Target, the chemotaxis protein methyltransferase CheR from Burkholderiales (possibly a single domain of it): MGVEGMQAQAAGDLVVLVVDDNVDAADSLRCLLELLGCTAVTAYDGPSAVQLAAQARVQLAIIDLDLPGFDGCEVLRRLKSDASLAPERAVCLTGQGRSADRQRCLNAGFDEFWSKPLKMTDLSRALVSSQEAMRARLGQRGAVVLDADATERAR

Starting minibinder, 69 residues: SQPERDEELLRKFVYKALKRPFGGKSDEEVERIFREQFKDADFGIIFDLALRLRGMTPEELRRVLKENE

A model of the two together, with the target as the first chain:
Amino acid sequence: MGVEGMQAQAAGDLVVLVVDDNVDAADSLRCLLELLGCTAVTAYDGPSAVQLAAQARVQLAIIDLDLPGFDGCEVLRRLKSDASLAPERAVCLTGQGRSADRQRCLNAGFDEFWSKPLKMTDLSRALVSSQEAMRARLGQRGAVVLDADATERAR
Amino acid sequence: SQPERDEELLRKFVYKALKRPFGGKSDEEVERIFREQFKDADFGIIFDLALRLRGMTPEELRRVLKENE
Repeated sequence: MGVEGMQAQAAGDLVVLVVDDNVDAADSLRCLLELLGCTAVTAYDGPSAVQLAAQARVQLAIIDLDLPGFDGCEVLRRLKSDASLAPERAVCLTGQGRSADRQRCLNAGFDEFWSKPLKMTDLSRALVSSQEAMRARLGQRGAVVLDADATERAR
Repeated sequence: SQPERDEELLRKFVYKALKRPFGGKSDEEVERIFREQFKDADFGIIFDLALRLRGMTPEELRRVLKENE
């Protein structure tokens, strides 16, 4: 009973990649995500983001557009070039909100485009949506959970 | 009030987590960073979101926040 509740909680933990060269921005978002029950993976430049994504299965990526080296659009292109690295959902975060930047981010494959400072309503919607997607997958497994566990090993 | 006590627990958690990587920022610095980085970051809203995402009762979340103090 308590183990089942904790197991369901742990299985539902989101892995969120945060990429921002502003250390305070990245670390404060990591802190908030951990408070909300997520696992946050934080990178401060493009190359590090790609390396860290290779070490974890990322459900949601929140990537600052303006990064040293290659920008946030290039980060996402590299992540999406390998199915094992591609996040389920990607959000572009920018301080300027110029229409050309928005179009560039959409063309790179970002699902959403947020301006700084980060709004709690945007974050809440993204996290809830990602968790709902995970729970839909777990719900399908839950419908056959006991049968699947025993039958899968016996088959 | 309970909302005010919940906010205090959240503040302590946030302050501790942000102080960890940098050898300690003052509470004033942590609050400034948080206000600069997040718009509409009402701790009551954050508490409710944490309940939803973690799937906890308020009592369970308070326990988690106190244990990480």

The site was a largely helical face of the target, with a hydrophobic middle formed by Cys31, Leu32, Leu35, Leu36 and Met120. Asp24 and Asp27 lay toward one end, and Val128, Gln131 and Glu132 toward the other. The binder's first helix ran along target Cys31 and Leu35, its second reached Ser28 and Leu32, and its third crossed Leu36 toward Val128. All structures and outcomes here were predicted by computation, and none was measured. Each candidate was built on the running best, initially the starting design, and compared with it.

Candidate 1 was Arg54Ile, which on this prediction would make binding much weaker. Arg54, on the binder's third helix, had hydrogen-bonded to the backbone of target Glu34 and Leu35 while lying against Leu36 and Gly37. Isoleucine kept the nonpolar contacts, but its side chain has no hydrogen-bond donor, and the bonds disappeared. Some contacts from the binder's first helix went too. The inference was that this spot, where a target helix ends, needed a polar partner for its backbone.

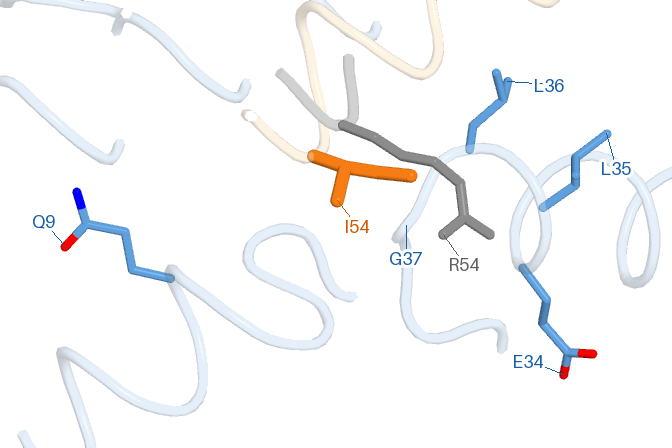
Arg54Ile near target Glu34, Leu35, Leu36 and Gly37, with the old side chain in gray, the new one in orange and target residues in blue. Each close-up shows one of several predicted models, with close polar atoms joined by dashes; some don't hold up in repeat predictions, and the text doesn't count them.

Introducing Gln37Trp + Arg54His as candidate 2 sharply decreased predicted affinity. Gln37, on the binder's second helix, had touched target Ala25 and made a backbone-to-backbone hydrogen bond with Leu118. Tryptophan gave these up to lie against Ser28, Leu29 and Leu32, and the binder shifted position. His54 still bonded to the target backbone, now at Leu35 and Gly37, so such bonds alone did not rescue the pair. The loss could not be assigned to either swap.

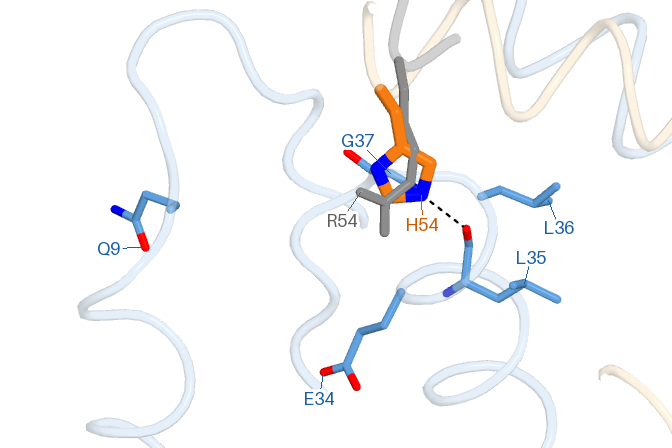
Arg54His beside target Glu34, Leu35, Leu36 and Gly37.

With Leu10Phe + Leu49Val, candidate 3 was expected to grip the target more loosely than the running best. Leu10, on the first helix, had rested against target Leu35, whereas phenylalanine found no lasting partner. Val49, on the third helix, still met target Leu36 and Ser124, as leucine had. Binder Phe13, Val14 and Phe22 also lost contacts. Poorer seating of the first helix was one possible cause, and the shorter reach of valine another.

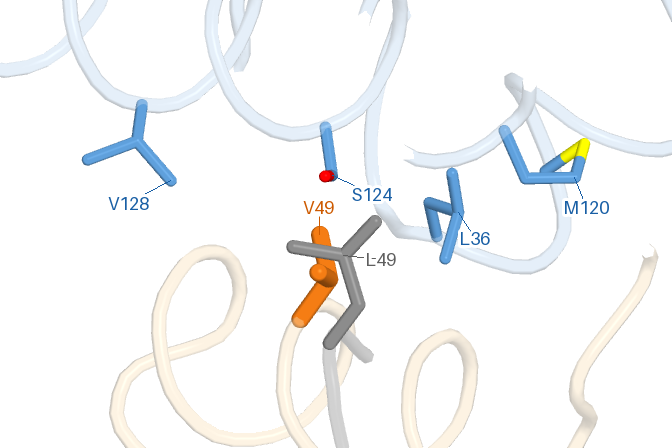
Leu49Val among target Leu36, Met120, Ser124 and Val128.

Predicted affinity fell steeply for candidate 4, Phe38Glu + Arg54Glu. No reliable bound arrangement emerged, so there were no new contacts to read. Phe38, on the second helix, had sat among target Ser28, Leu29, Leu32 and Leu118, a mostly nonpolar setting where a carboxylate would be costly to bury. Glutamate at 54 could not donate arginine's hydrogen bonds and might be repelled by backbone carbonyls. Either swap could have been responsible.

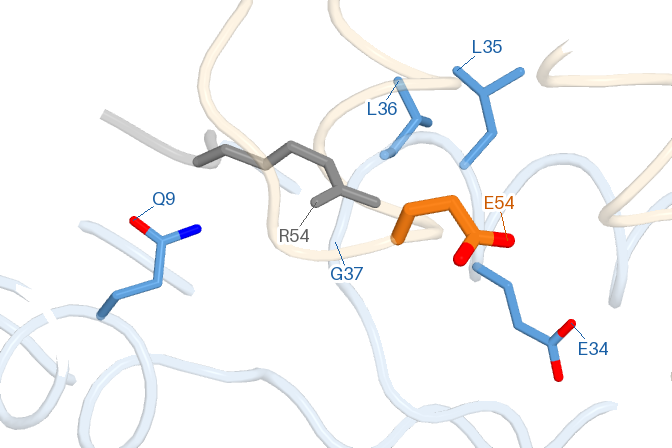
Arg54Glu, overlaid on the earlier design's pose, near target Glu34, Leu35, Leu36 and Gly37.

Candidate 5, Phe38Leu, showed essentially unchanged binding in the model. Leucine stayed against target Leu32 and Leu118 but no longer reached Ser28 or Leu29. The aromatic ring and its wider footprint therefore seemed dispensable.

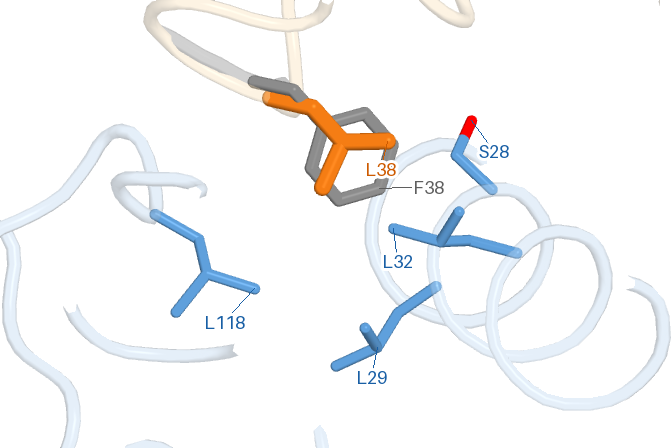
Phe38Leu among target Ser28, Leu29, Leu32 and Leu118.

Candidate 6, Phe13Leu + Val14Ile, was predicted to bind about as well as the running best. On the first helix, Phe13 had covered target Glu34 and Leu35, while leucine only grazed Leu35. Position 14 moved from target Cys31 to Leu35, which may have compensated. Binder Leu53 also lost touch with target Leu36 and Val128, without evident cost.

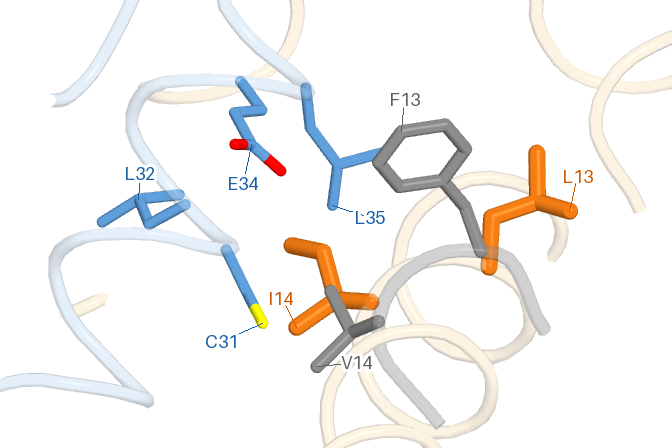
Phe13Leu and Val14Ile alongside target Cys31, Leu32, Glu34 and Leu35.

Candidate 7 carried Ala17Gly + Phe38His, which on this prediction would make little difference to binding. Binder Ala17 had touched target Cys31, and glycine instead made a backbone hydrogen bond to Arg30. His38 exchanged phenylalanine's nonpolar contacts for a hydrogen bond to target Ser28, while the backbone bonds from binder Gln37 and Lys39 to target Leu118 lapsed. The new polar contacts may have offset the losses.

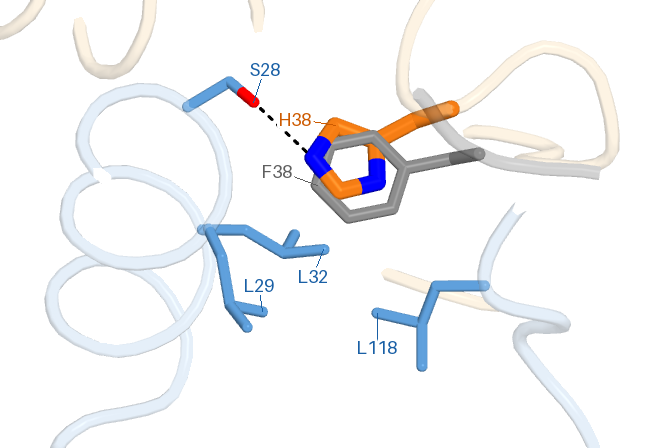
Phe38His with target Ser28, Leu29, Leu32 and Leu118.

Introducing Leu10Phe + Phe38Ile as candidate 8 left computed affinity about where it was. This time Phe10 did reach target Leu35. Ile38 kept Ser28 and Leu32, traded Leu29 and Leu118 for Met120, and was joined against Ser28 and Leu32 by binder Phe34. Phenylalanine at 10 was thus not always harmful, which cast some suspicion on Leu49Val in candidate 3 without settling the matter.

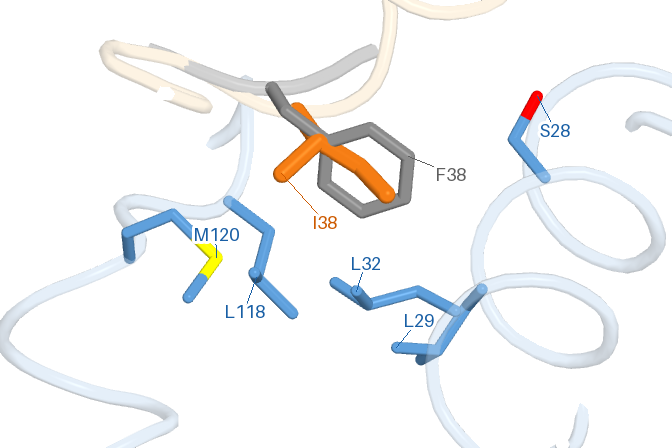
Phe38Ile among target Ser28, Leu29, Leu32, Leu118 and Met120.

Once Phe13Met + Arg54Leu were made in candidate 9, the binder was expected to hold the target far more loosely, and the model could not place it with confidence. Both original residues had contacted target Glu34 and Leu35. Leucine, like isoleucine, cannot supply the side-chain hydrogen bonds of Arg54, making that swap the likelier cause, though Phe13Met was never tried alone.

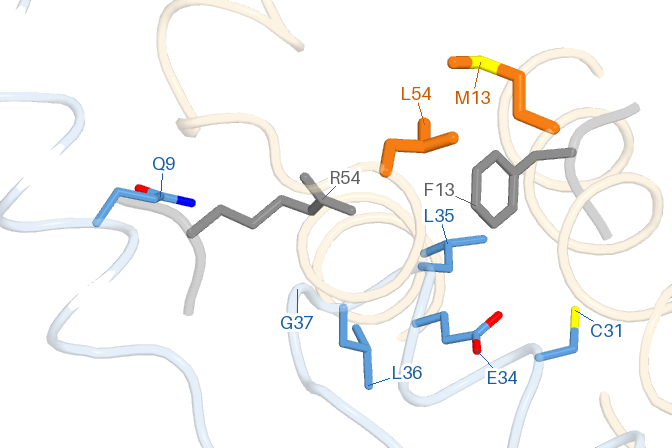
Arg54Leu and Phe13Met, overlaid on the earlier design's pose, near target Cys31, Glu34, Leu35, Leu36 and Gly37.

Predicted affinity went down for candidate 10, Leu53Asn. Leu53, on the third helix, had nestled among target Leu36, Leu127, Val128 and Gln131, with a hydrogen bond from its backbone to Gln131. Asparagine only brushed this patch and lost that bond, and binder Leu49 came away from target Leu36. A polar amide appeared to be a poor fit for these mostly greasy surroundings.

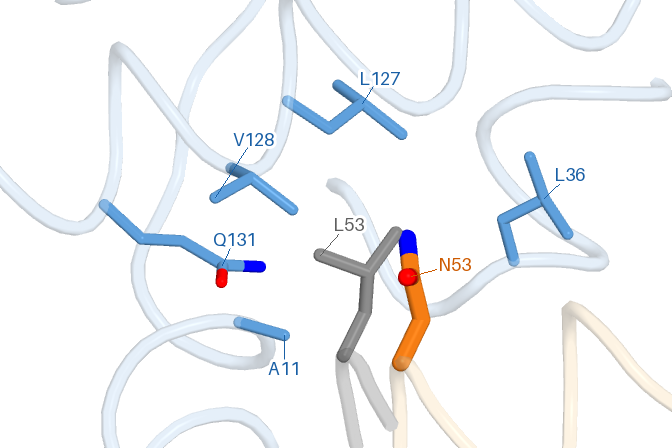
Leu53Asn near target Leu36, Leu127, Val128 and Gln131.

Candidate 11, Leu10Tyr + Arg52Tyr, showed reduced binding in the model. Tyr10 did not keep leucine's contact with target Leu35. On the third helix, Tyr52 still lay against target Val128, but arginine's salt bridge to Glu132 became an ordinary hydrogen bond. The first helix rearranged its contacts too, so both the lost charge pair and the bulkier residue at 10 were plausible causes.

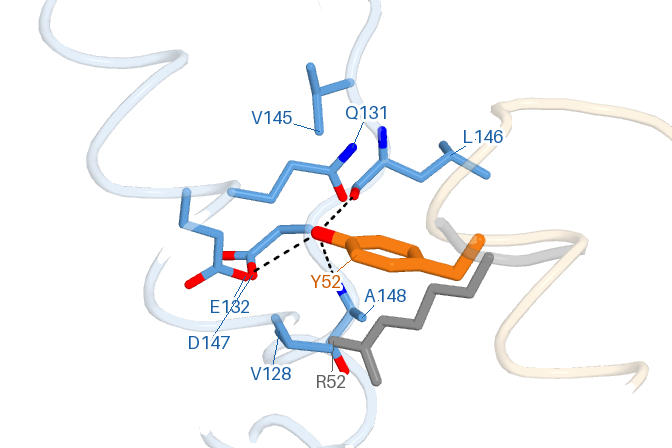
Arg52Tyr beside target Val128, Gln131 and Glu132.

Candidate 12, Ala50Thr + Arg52Pro, was predicted to bind far less avidly than the running best. Binder Ala50 had sat against target Leu36, whereas threonine made only glancing contact with Met6, Leu35 and Leu36. Pro52 lost both Val128 and the Glu132 salt bridge, just skimming Gln131. Proline also tends to disrupt helices, so it was the stronger suspect, although the swaps were not separated.

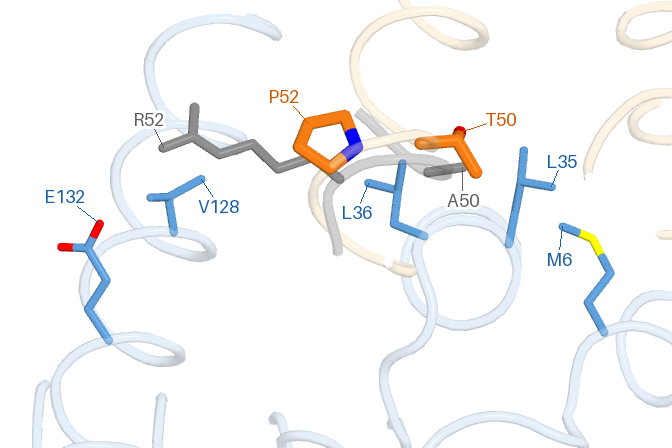
Arg52Pro and Ala50Thr with target Met6, Leu35, Leu36, Val128 and Glu132.

Candidate 13 was Leu49Lys, which on this prediction would weaken binding. Lysine left target Leu36 for Met120 and hydrogen-bonded to Ser124. Further along the helix, binder Arg52 lost its salt bridge to target Glu132. The new hydrogen bond apparently did not repay these losses, suggesting that leucine's nonpolar bulk suited the position better.

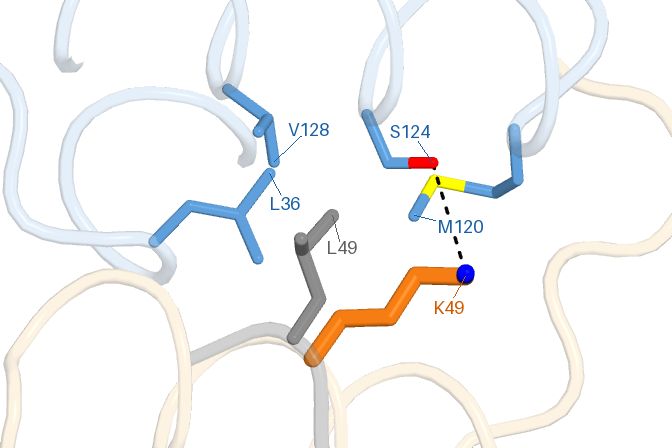
Leu49Lys among target Leu36, Met120, Ser124 and Val128.

Introducing Pro21Glu as candidate 14 increased predicted affinity, and this design became the running best. Pro21, at the end of the first helix, had only grazed target Asp27 and Arg30. Glutamate lay against Asp27 and Cys31 and formed a salt bridge with Arg30, which presumably outweighed the like charge of Asp27 nearby. Removing proline may also have helped the helix. Elsewhere, binder Val14 moved from target Cys31 to Leu35, Phe22 reached Ser28 and Phe38 reached Met120.

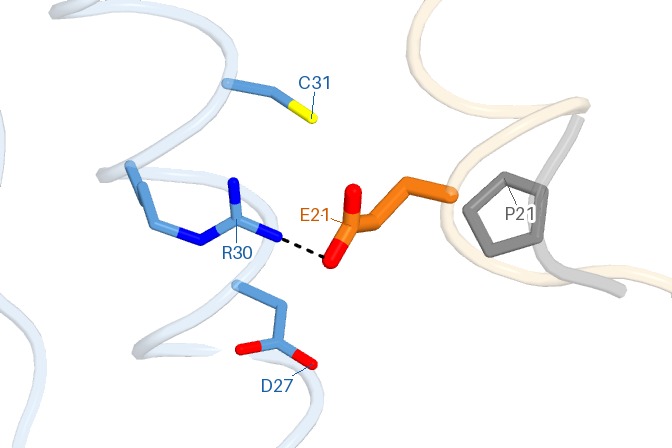
Pro21Glu near target Asp27, Arg30 and Cys31, with the Pro21 binder overlaid on the variant's pose.

With Leu53Val added to the Glu21 design, candidate 15 was expected to grip about as tightly as the running best. Valine's side chain met target Leu36 and Gly37 in place of Leu127 and Gln131, and the backbone hydrogen bond to Gln131 survived. Set beside the asparagine result, this suggested that nonpolar character mattered more here than exact size. The swap was not kept.

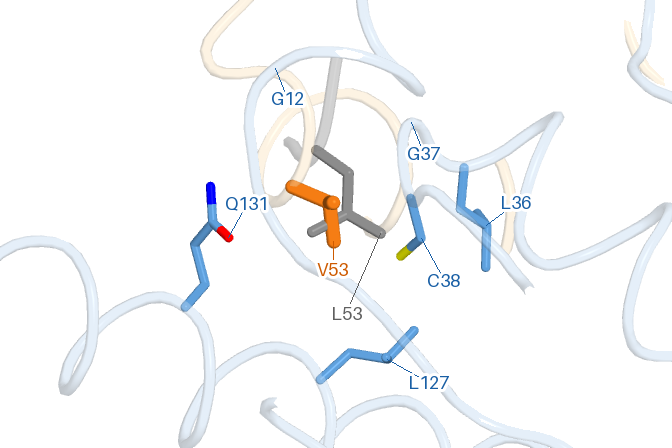
Leu53Val near target Leu36, Gly37, Leu127 and Gln131.

Predicted affinity stayed about the same for candidate 16, Arg54Lys. Lysine held on to the backbone of target Leu35 and lay against Leu36, although it let go of Glu34 and Gly37. It was the only replacement at 54 that was tolerated, consistent with a need for a long, positively charged hydrogen-bond donor. It had been tested on the Glu21 background, unlike the others, and arginine stayed.

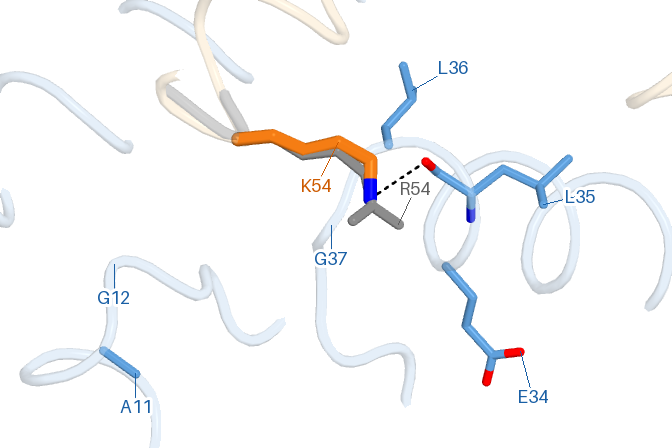
Arg54Lys beside target Glu34, Leu35, Leu36 and Gly37.

Candidate 17, Ile33Lys + Asp40Gly, showed no clear change in modelled binding and was not carried forward. On the second helix, Lys33 turned isoleucine's simple contact with target Asp24 into a salt bridge. Loop position 40 only brushed target Met120, before and after. Binder Gln37 and Lys39 gained hydrogen bonds as well, and the contacts did not explain why these additions brought no benefit.

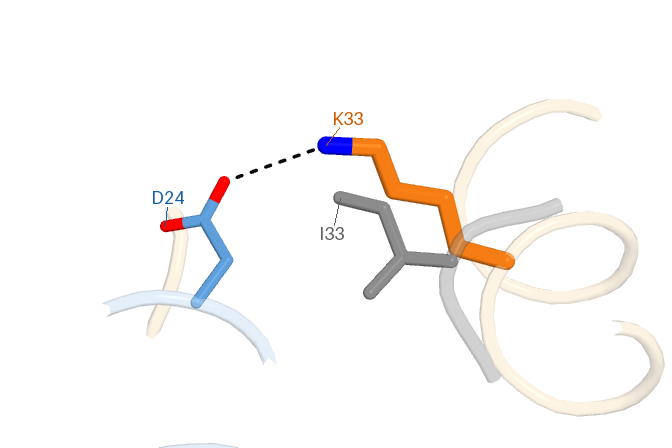
Ile33Lys next to target Asp24.

Candidate 18, Glu31Lys + Ala50Ile, was predicted to bind more avidly than the running best, and replaced it. Binder position 31, on the second helix, made no lasting target contact as either residue. Ala50 had only skimmed target Leu36 in the Glu21 design, whereas isoleucine pressed against it. The binder shifted, bringing its Ala41 to target Met120 and its Ile45 to Thr121 while giving up the Gln37 backbone bond to Leu118. Fuller coverage of Leu36 was a plausible reason for the gain, but an indirect effect of the charge reversal could not be excluded.

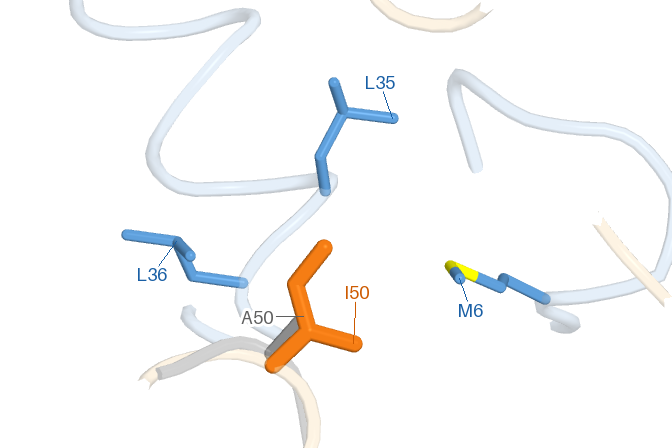
Ala50Ile near target Met6, Leu35 and Leu36.

The best design overall was candidate 18, carrying Pro21Glu + Glu31Lys + Ala50Ile. Its interface was modelled with confidence, and it was predicted to bind far better than the start.

Final sequence: SQPERDEELLRKFVYKALKREFGGKSDEEVKRIFREQFKDADFGIIFDLILRLRGMTPEELRRVLKENE

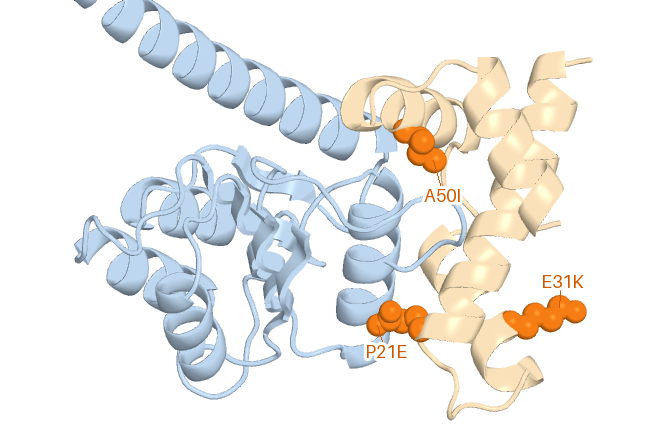
The whole final complex, with the target in pale blue, the binder in pale orange and side chains that differ from the start as orange spheres.

For this target, the predictions favored a nonpolar center flanked by well-placed charges. The binder's third helix carried much of the interface, with Ile46 on target Leu32 and Met120, and Leu49, Ile50 and Leu53 around Leu36, though Ile50 was only tested together with Lys31. Valine also served at 53. Position 54 called for arginine or lysine to bond to the target backbone at Leu35. Glutamate at 21 paired with target Arg30, and arginine at 52, never changed alone, paired with Glu132. Position 38 was more forgiving, accepting leucine and, alongside other swaps, isoleucine or histidine. The predictions argued against nonpolar residues at 54, lysine at 49 and asparagine at 53, and, on evidence from paired swaps only, against glutamate at 38 or 54 and proline within the third helix.